# Side-chain replacements in a minibinder against PksB

A glutamate on a loop of PksB, a zinc-dependent polyketide biosynthesis hydrolase from Gammaproteobacteria, stood out at this binding site. It formed salt bridges with neighbouring arginines of an 83-residue minibinder while a binder methionine rested against it. All structures and binding outcomes described here were computed, and none was measured.

Target sequence: MQDKSTLSVKTFDVGPMLNIVYLIWDNTTKDAAIVDPAWDLTEVLNFTTQNGLKLRKILLTHSHHDHVNSIDTLLEKYDLPIYINKFEASFWKKKYDNLIITGSNDTFSLGKSSVSTIHTPGHTPGSCCYLFDKNLIAGDTLFVFGCGRCDLHGGNPEEMYNSLKNLKNNLDQNTIIMPGHNYSIKRQSTIGEEITGNPFFSFDNLKDFVQYRMHDHDKTRQEPYAPITHG

Starting binder: SLRAQIMRALRNAKVFKVQDAINERIEDNAKKFKKMSDEEFEKAYDKVEEEVLKEKGAENDPEVVESVRFLSELYKALLKKMR

Co-folded model of the target and the binder:
Amino acid sequence: MQDKSTLSVKTFDVGPMLNIVYLIWDNTTKDAAIVDPAWDLTEVLNFTTQNGLKLRKILLTHSHHDHVNSIDTLLEKYDLPIYINKFEASFWKKKYDNLIITGSNDTFSLGKSSVSTIHTPGHTPGSCCYLFDKNLIAGDTLFVFGCGRCDLHGGNPEEMYNSLKNLKNNLDQNTIIMPGHNYSIKRQSTIGEEITGNPFFSFDNLKDFVQYRMHDHDKTRQEPYAPITHG
Amino acid sequence: SLRAQIMRALRNAKVFKVQDAINERIEDNAKKFKKMSDEEFEKAYDKVEEEVLKEKGAENDPEVVESVRFLSELYKALLKKMR
């Protein structure tokens, strides 16, 4: 039985929509994955080369344009498998020869480390998070002190409610939340901070959650997002 | 701040849907746009923006138009840099 390695992570702010691209790599083998490759990847690829990283995989949290729009550019240079949730692959309908379809709670290797997926529908039908060690790359499911919109094509606020409850109930409170967009006064948080400060964790029932997500939040919430105050 | 302006523009659902449709149409024609001069590209982009605003029934809503134009300037600048 081999000892497990650990993963490192680096963030890159890209594009005109405040996207964050993640690069994760195994500290032992330097095998790397890029998460939600979008916009200008020059800094990502320079960092990869300068640090001897070996790009092996593309990981998608979901298939919105601003999370996938540089995949073709990457594939011109690298032969990379694209990891995507089963329901997101059906939703996206983009044809790539190299899709690796994941289920709700799959685990896969990156070098000598492991990455787990968590299916978190709501923003899109196949939205998922990537969990490694105590880091959660949450895409547009969970922002720092916010939550992804559910009013676009494929959105479902009832699924989002359940997905967020599952994250709250099943993750260690020290798990670091790494969002898909830089929308908050903080770049990252913990699940414990989100339980206290994220308004989307403050609802006892689905009806109030849906009212807030679909009707109240975007009309009332200040930018950037900050924790709710409890007086 | 620029981040607050981006977030405010994008939280308007009509702005978001218009911008998303523009982005998709630009991507569907990416090979054509890569071959254009900057000046030709800006004209082509502006035409796409005008068409999408009209198709979405937003061309007479000044708040939506202003927000879409703001986001379009950011996106055009990025796309020219990436070519």
């Amino acid at each position: 039985m081999q000892d497990k390695s650990t993963l490192s992570v680096k963030t890159f702010d890209v594009g005109p929509m405040l996207n964050i691209v993640y690069l994760i790599w195994d500290n032992t083998t330097k095998d790397a994955a890029i998460v939600d490759p979008a916009w200008d990847l020059t800094e990502v690829l320079n960092f990869t080369t300068q640090n001897g990283l070996k790009l092996r995989k593309i990981l998608l949290t979901h298939s919105h344009h601003d999370h996938v729009n540089s995949i073709d550019t990457l594939l011109e240079k690298y032969d990379l498998p694209i990891y995507i949730n089963k329901f997101e692959a059906s939703f996206w309908k983009k044809k790539y020869d190299n899709l690796i379809i994941t289920g709700s709670n799959d685990t896969f290797s990156l070098g000598k480390s492991s990455v787990s997926t968590i299916h978190t529908p709501g923003h899109t039908p196949g939205s998922c998070c990537y969990l490694f060690d105590k880091n959660l790359i949450a895409g547009d499911t969970l922002f720092v002190f916010g939550c992804g919109r559910c009013d676009l094509h494929g959105g479902n606020p009832e699924e989002m409610y359940n997905s967020l409850k599952n994250l709250k109930n099943n993750l260690d409170q020290n798990t670091i939340i790494m969002p898909g967009h830089n929308y908050s006064i903080k770049r990252q948080s913990t699940i414990g901070e989100e339980i206290t400060g994220n308004p989307f964790f403050s609802f006892d029932n689905l009806k109030d959650f849906v009212q807030y997500r679909m009707h109240d939040h975007d009309k009332t919430r200040q930018e950037p997002y900050a924790p709710i105050t409890h007086g | 701040s620029l981040r607050a302006q981006i977030m405010r523009a994008l939280r308007n659902a009509k702005v978001f849907k218009v911008q998303d449709a523009i982005n998709e149409r630009i991507e569907d024609n990416a090979k054509k746009f890569k071959k254009m001069s900057d000046e030709e590209f800006e004209k082509a982009y502006d035409k796409v923006e005008e068409e999408v605003l009209k198709e979405k029934g937003a061309e007479n809503d000044p708040e939506v138009v202003e927000s879409v134009r703001f986001l379009s300037e950011l996106y055009k600048a990025l796309l020219k840099k990436m070519r």

The binder's helix 1 lay across that glutamate, E223, and the target's M17, L18 and Y183. Helix 2 reached target L152, and helix 4 covered target P16 and W39. Each mutant was made from the best design so far and compared with it.

1. R8H+K34Y scored far below the starting design. In binder helix 1, R8 had formed a salt bridge with target E223, while K34 in helix 2 had only grazed target E76. The mutant could not be placed reliably on the target, and neither replacement could be blamed alone.

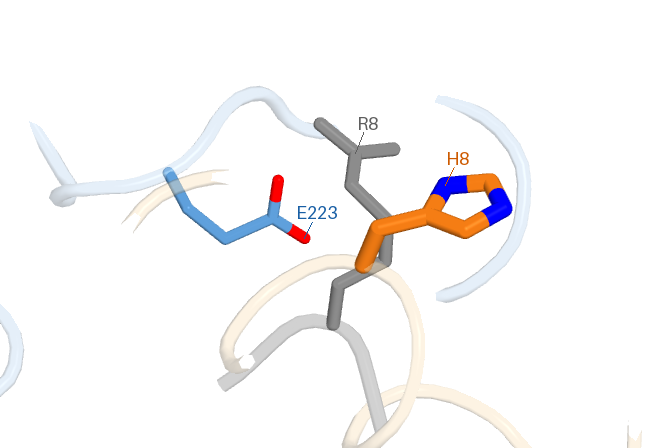
R8H laid onto the earlier design's pose near target E223, with the old side chain gray, the new one orange and the target blue. Dashes in these pictures mark polar contacts in a single prediction; the text follows the consensus of the predictions, so the two can differ.

2. R11Y was predicted to bind more weakly. The helix 1 arginine had paired with target E223 and hydrogen-bonded to the backbone of D218 and R221. Tyrosine instead leaned on target Y183 and R221 and hydrogen-bonded to Y225, which apparently did not make up for the lost polar network.

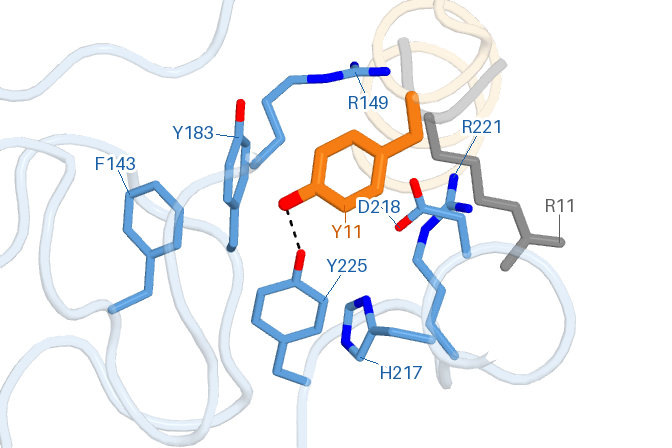
R11Y among target R149, Y183, D218, R221 and Y225.

3. R8E was expected to be a much weaker binder, and no reliable bound arrangement emerged. Reversing the charge removed the salt bridge to target E223 and probably put repulsion in its place.

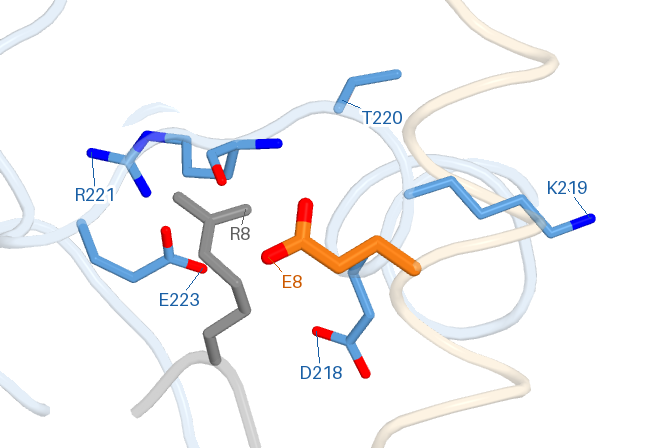
R8E laid onto the earlier design's pose, beside target D218, R221 and E223.

4. R8Y scored about level with the starting design, which stayed in place. Tyrosine gave up the salt bridge and hardly reached target E223. Elsewhere, binder M7 gained a backbone hydrogen bond to target R221, and binder R11 eased off target D218. The salt bridge at position 8 therefore seemed dispensable, at least with tyrosine there.

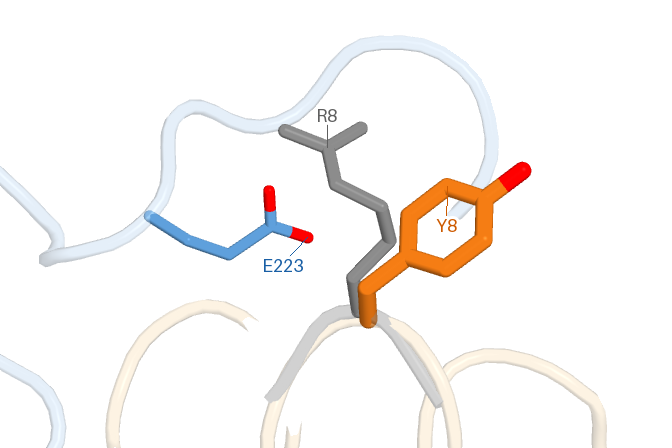
R8Y beside target E223.

5. A4V was predicted to bind more tightly and became the best design so far. Alanine in helix 1 had only brushed target E223, whereas valine rested against it, plausibly filling a small gap. Binder M7 and R11 also gained contact with target R221, although R11 lost its hydrogen bond to the backbone of target D218.

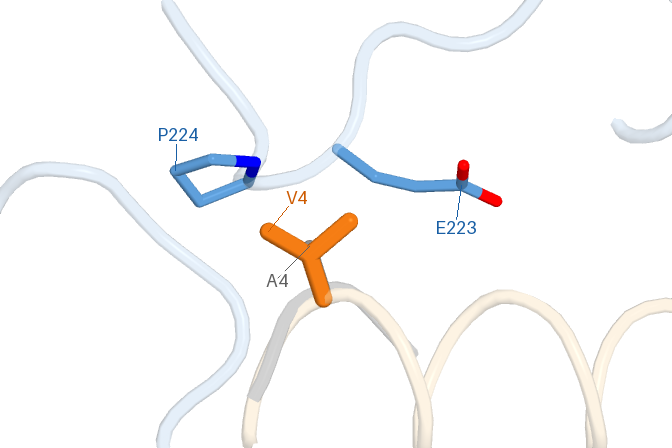
A4V with target E223 and P224.

6. I6Q scored far below the A4V design. Like isoleucine, glutamine at this helix 1 position touched target L18, and it added a hydrogen bond to the backbone of target P16. However, binder R3 lost contacts with target N182 and P224, and binder M7 lost its bond to target R221. A polar amide probably suited this greasy patch poorly.

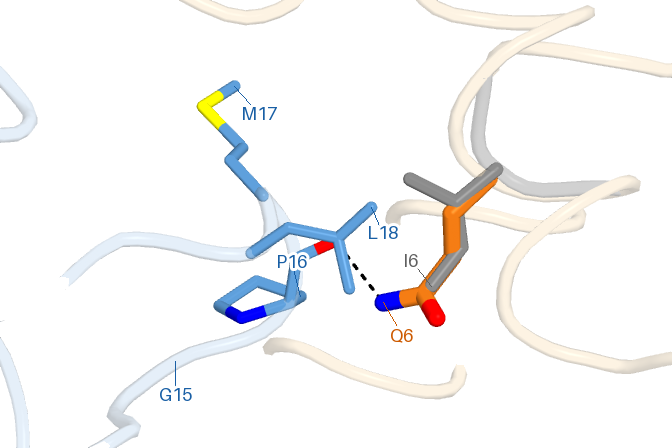
I6Q next to target G15, P16, M17 and L18.

7. With R8N, the binder was predicted to bind more weakly. Asparagine lost the salt bridge and scarcely met target E223. Since tyrosine had done the same without penalty, asparagine's smaller size or poorer fit to a helix may have mattered.

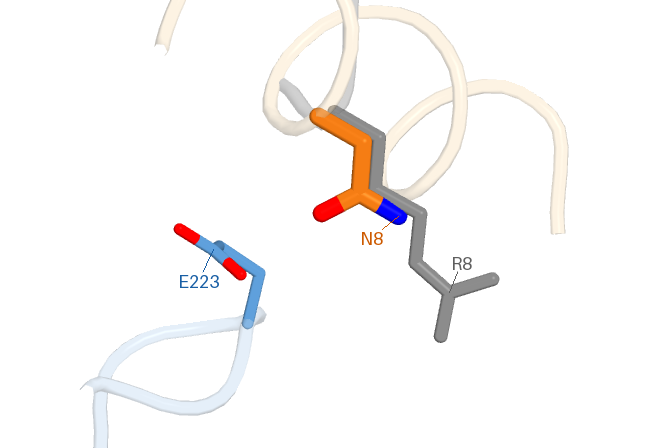
R8N beside target E223.

8. V4W was expected to be a weaker binder. Tryptophan lay against target E223 just as valine had, while neighbouring binder R3 left target P224 and gained a hydrogen bond to the backbone of N182. With valine ahead of both alanine and tryptophan, the position seemed to favor modest bulk.

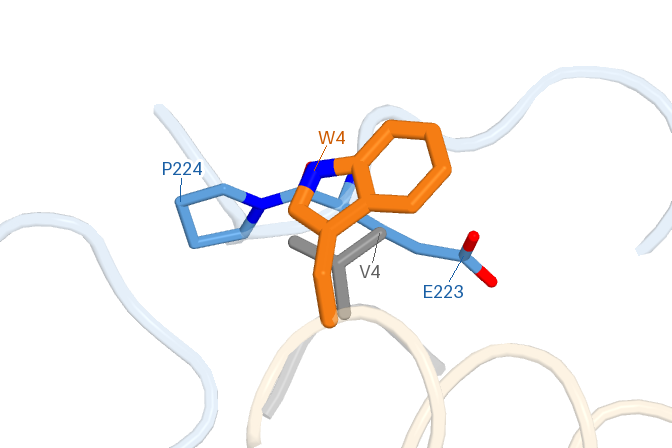
V4W with target E223 and P224.

9. K17R left predicted binding essentially unchanged and was not kept. Both lysine and arginine reached from helix 2 to target L152. Arginine added a hydrogen bond to the backbone of target D151, with no evident benefit.

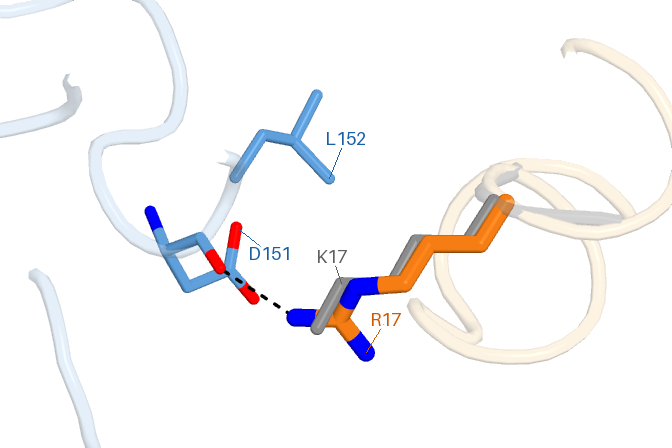
K17R near target D151 and L152.

10. A13Q scored below the best design so far. The helix 2 alanine had sat at the fringe of target R149, D151 and L152, and glutamine pressed against D151 and hydrogen-bonded to it. Meanwhile, binder R3 lost its packing against target N182, and binder M7 its bond to target R221. Making room for the longer side chain may have disturbed helix 1.

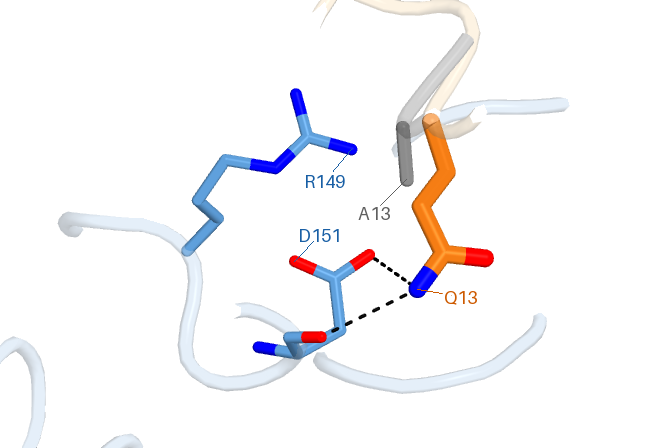
A13Q with target R149 and D151.

11. Y75T was expected to be a stronger binder and was carried forward with A4V. Threonine in helix 4 touched target P16 and W39, as tyrosine had. Binder E27 gained contact with target N69, while binder L74 drew away from target P16. The smaller residue may have let the helices settle differently, but the contacts offered no clear explanation.

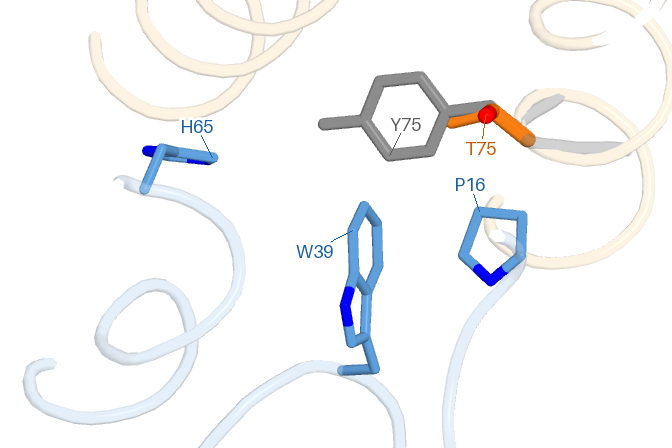
Y75T among target P16, W39 and H65.

12. M7D was predicted to bind far more weakly. Methionine in helix 1 had nestled among target Y183, E223, P224 and Y225, whereas aspartate reached only E223. Binder R3 and V4 lost packing too. The short acid probably left a largely nonpolar pocket unfilled while bringing like charges together.

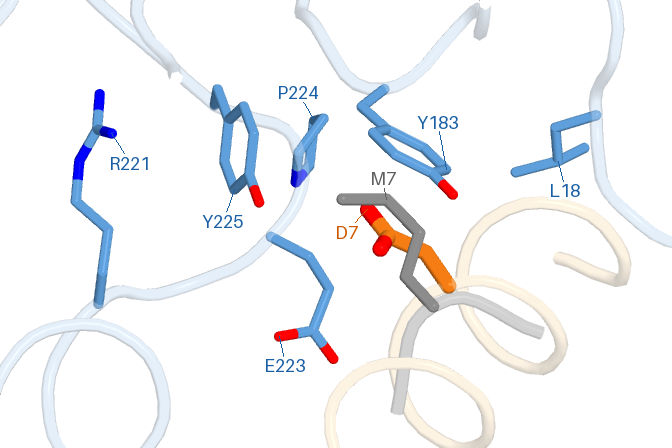
M7D among target Y183, E223, P224 and Y225.

13. R8E+L78F scored below the best design so far. Glutamate replaced the salt bridge with a like charge near target E223. In helix 4, phenylalanine kept leucine's contact with target G15 but traded W39 for P16. R8E alone had hurt an earlier design, making it a likely contributor, while the effect of L78F remained unresolved.

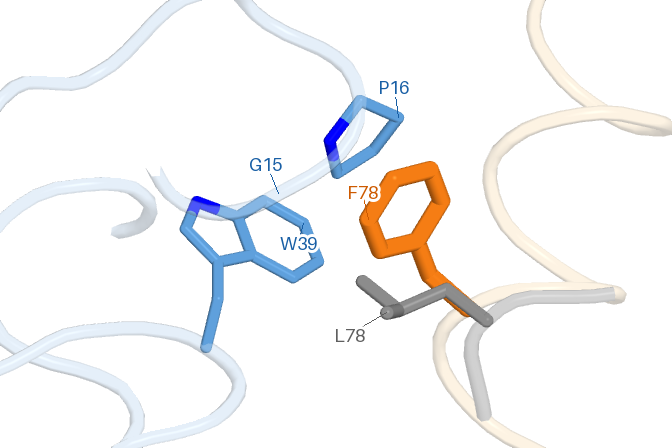
L78F with target G15, P16 and W39.

14. F16W+E27D was predicted to bind more tightly, and both helix 2 replacements were kept. Tryptophan retained phenylalanine's contacts with target M17 and L152 and extended to H64. Aspartate kept glutamate's hydrogen bond to target H65 and escaped the like charge of D72, but lost the N69 contact and a salt bridge to K94. The larger ring, reduced repulsion or both could have helped, since neither replacement was tried alone.

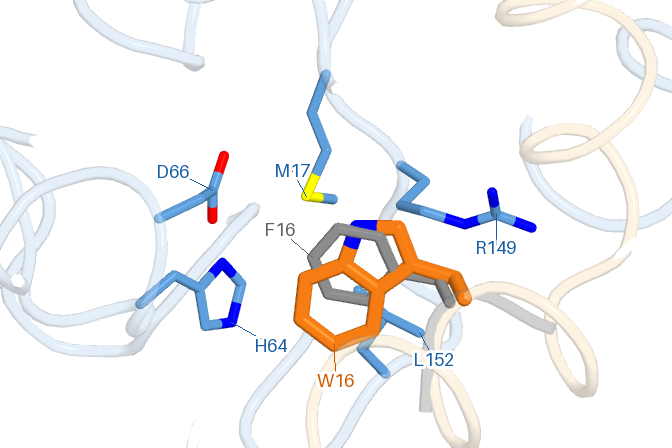
F16W among target M17, H64, D66, R149 and L152.

15. L10F scored about the same as the best design so far and was not adopted. In helix 1, either residue lay against target M17 and made a backbone hydrogen bond to target R149. Binder R11 gained bonds to the target backbone while binder W16 lost contact with target M17, so small shifts may have cancelled out.

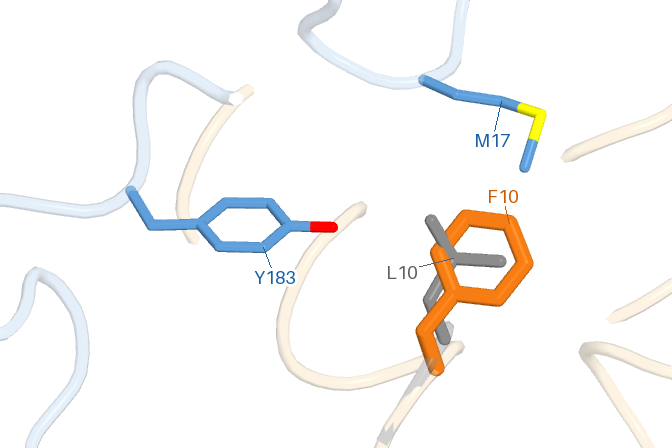
L10F near target M17 and Y183.

The best design overall was mutant 14, carrying A4V+F16W+E27D+Y75T. It was predicted to bind far more tightly than the start, and its interface was modelled with confidence.

Final binder: SLRVQIMRALRNAKVWKVQDAINERIDDNAKKFKKMSDEEFEKAYDKVEEEVLKEKGAENDPEVVESVRFLSELTKALLKKMR

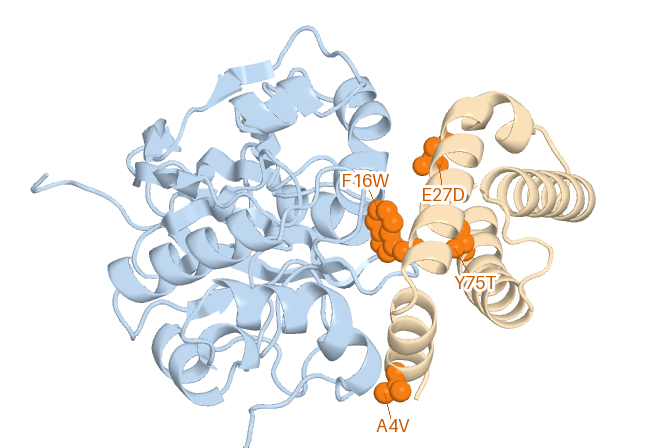
The final complex, with the target pale blue, the binder pale orange and side chains that differ from the start as orange spheres.

Against this target, the predictions favored a binder anchored by helix 1. It needed nonpolar side chains at I6, against target L18, and at M7, among target Y183, P224 and Y225. Around target E223, the preferred binder residues were a compact valine at position 4 and arginine at 11, with arginine or tyrosine at 8. Position 10 accepted leucine or phenylalanine, and position 17 either lysine or arginine.

Beyond that anchor, the predictions favored binder W16 and D27 as a pair near target H64 and H65, and threonine over tyrosine at 75, with binder L78 and M82 covering target W39. They argued most strongly against acids at binder positions 7 and 8 and a polar side chain at 6. Also best avoided were tryptophan at 4, asparagine at 8, tyrosine at 11 and glutamine at 13, even where new hydrogen bonds appeared.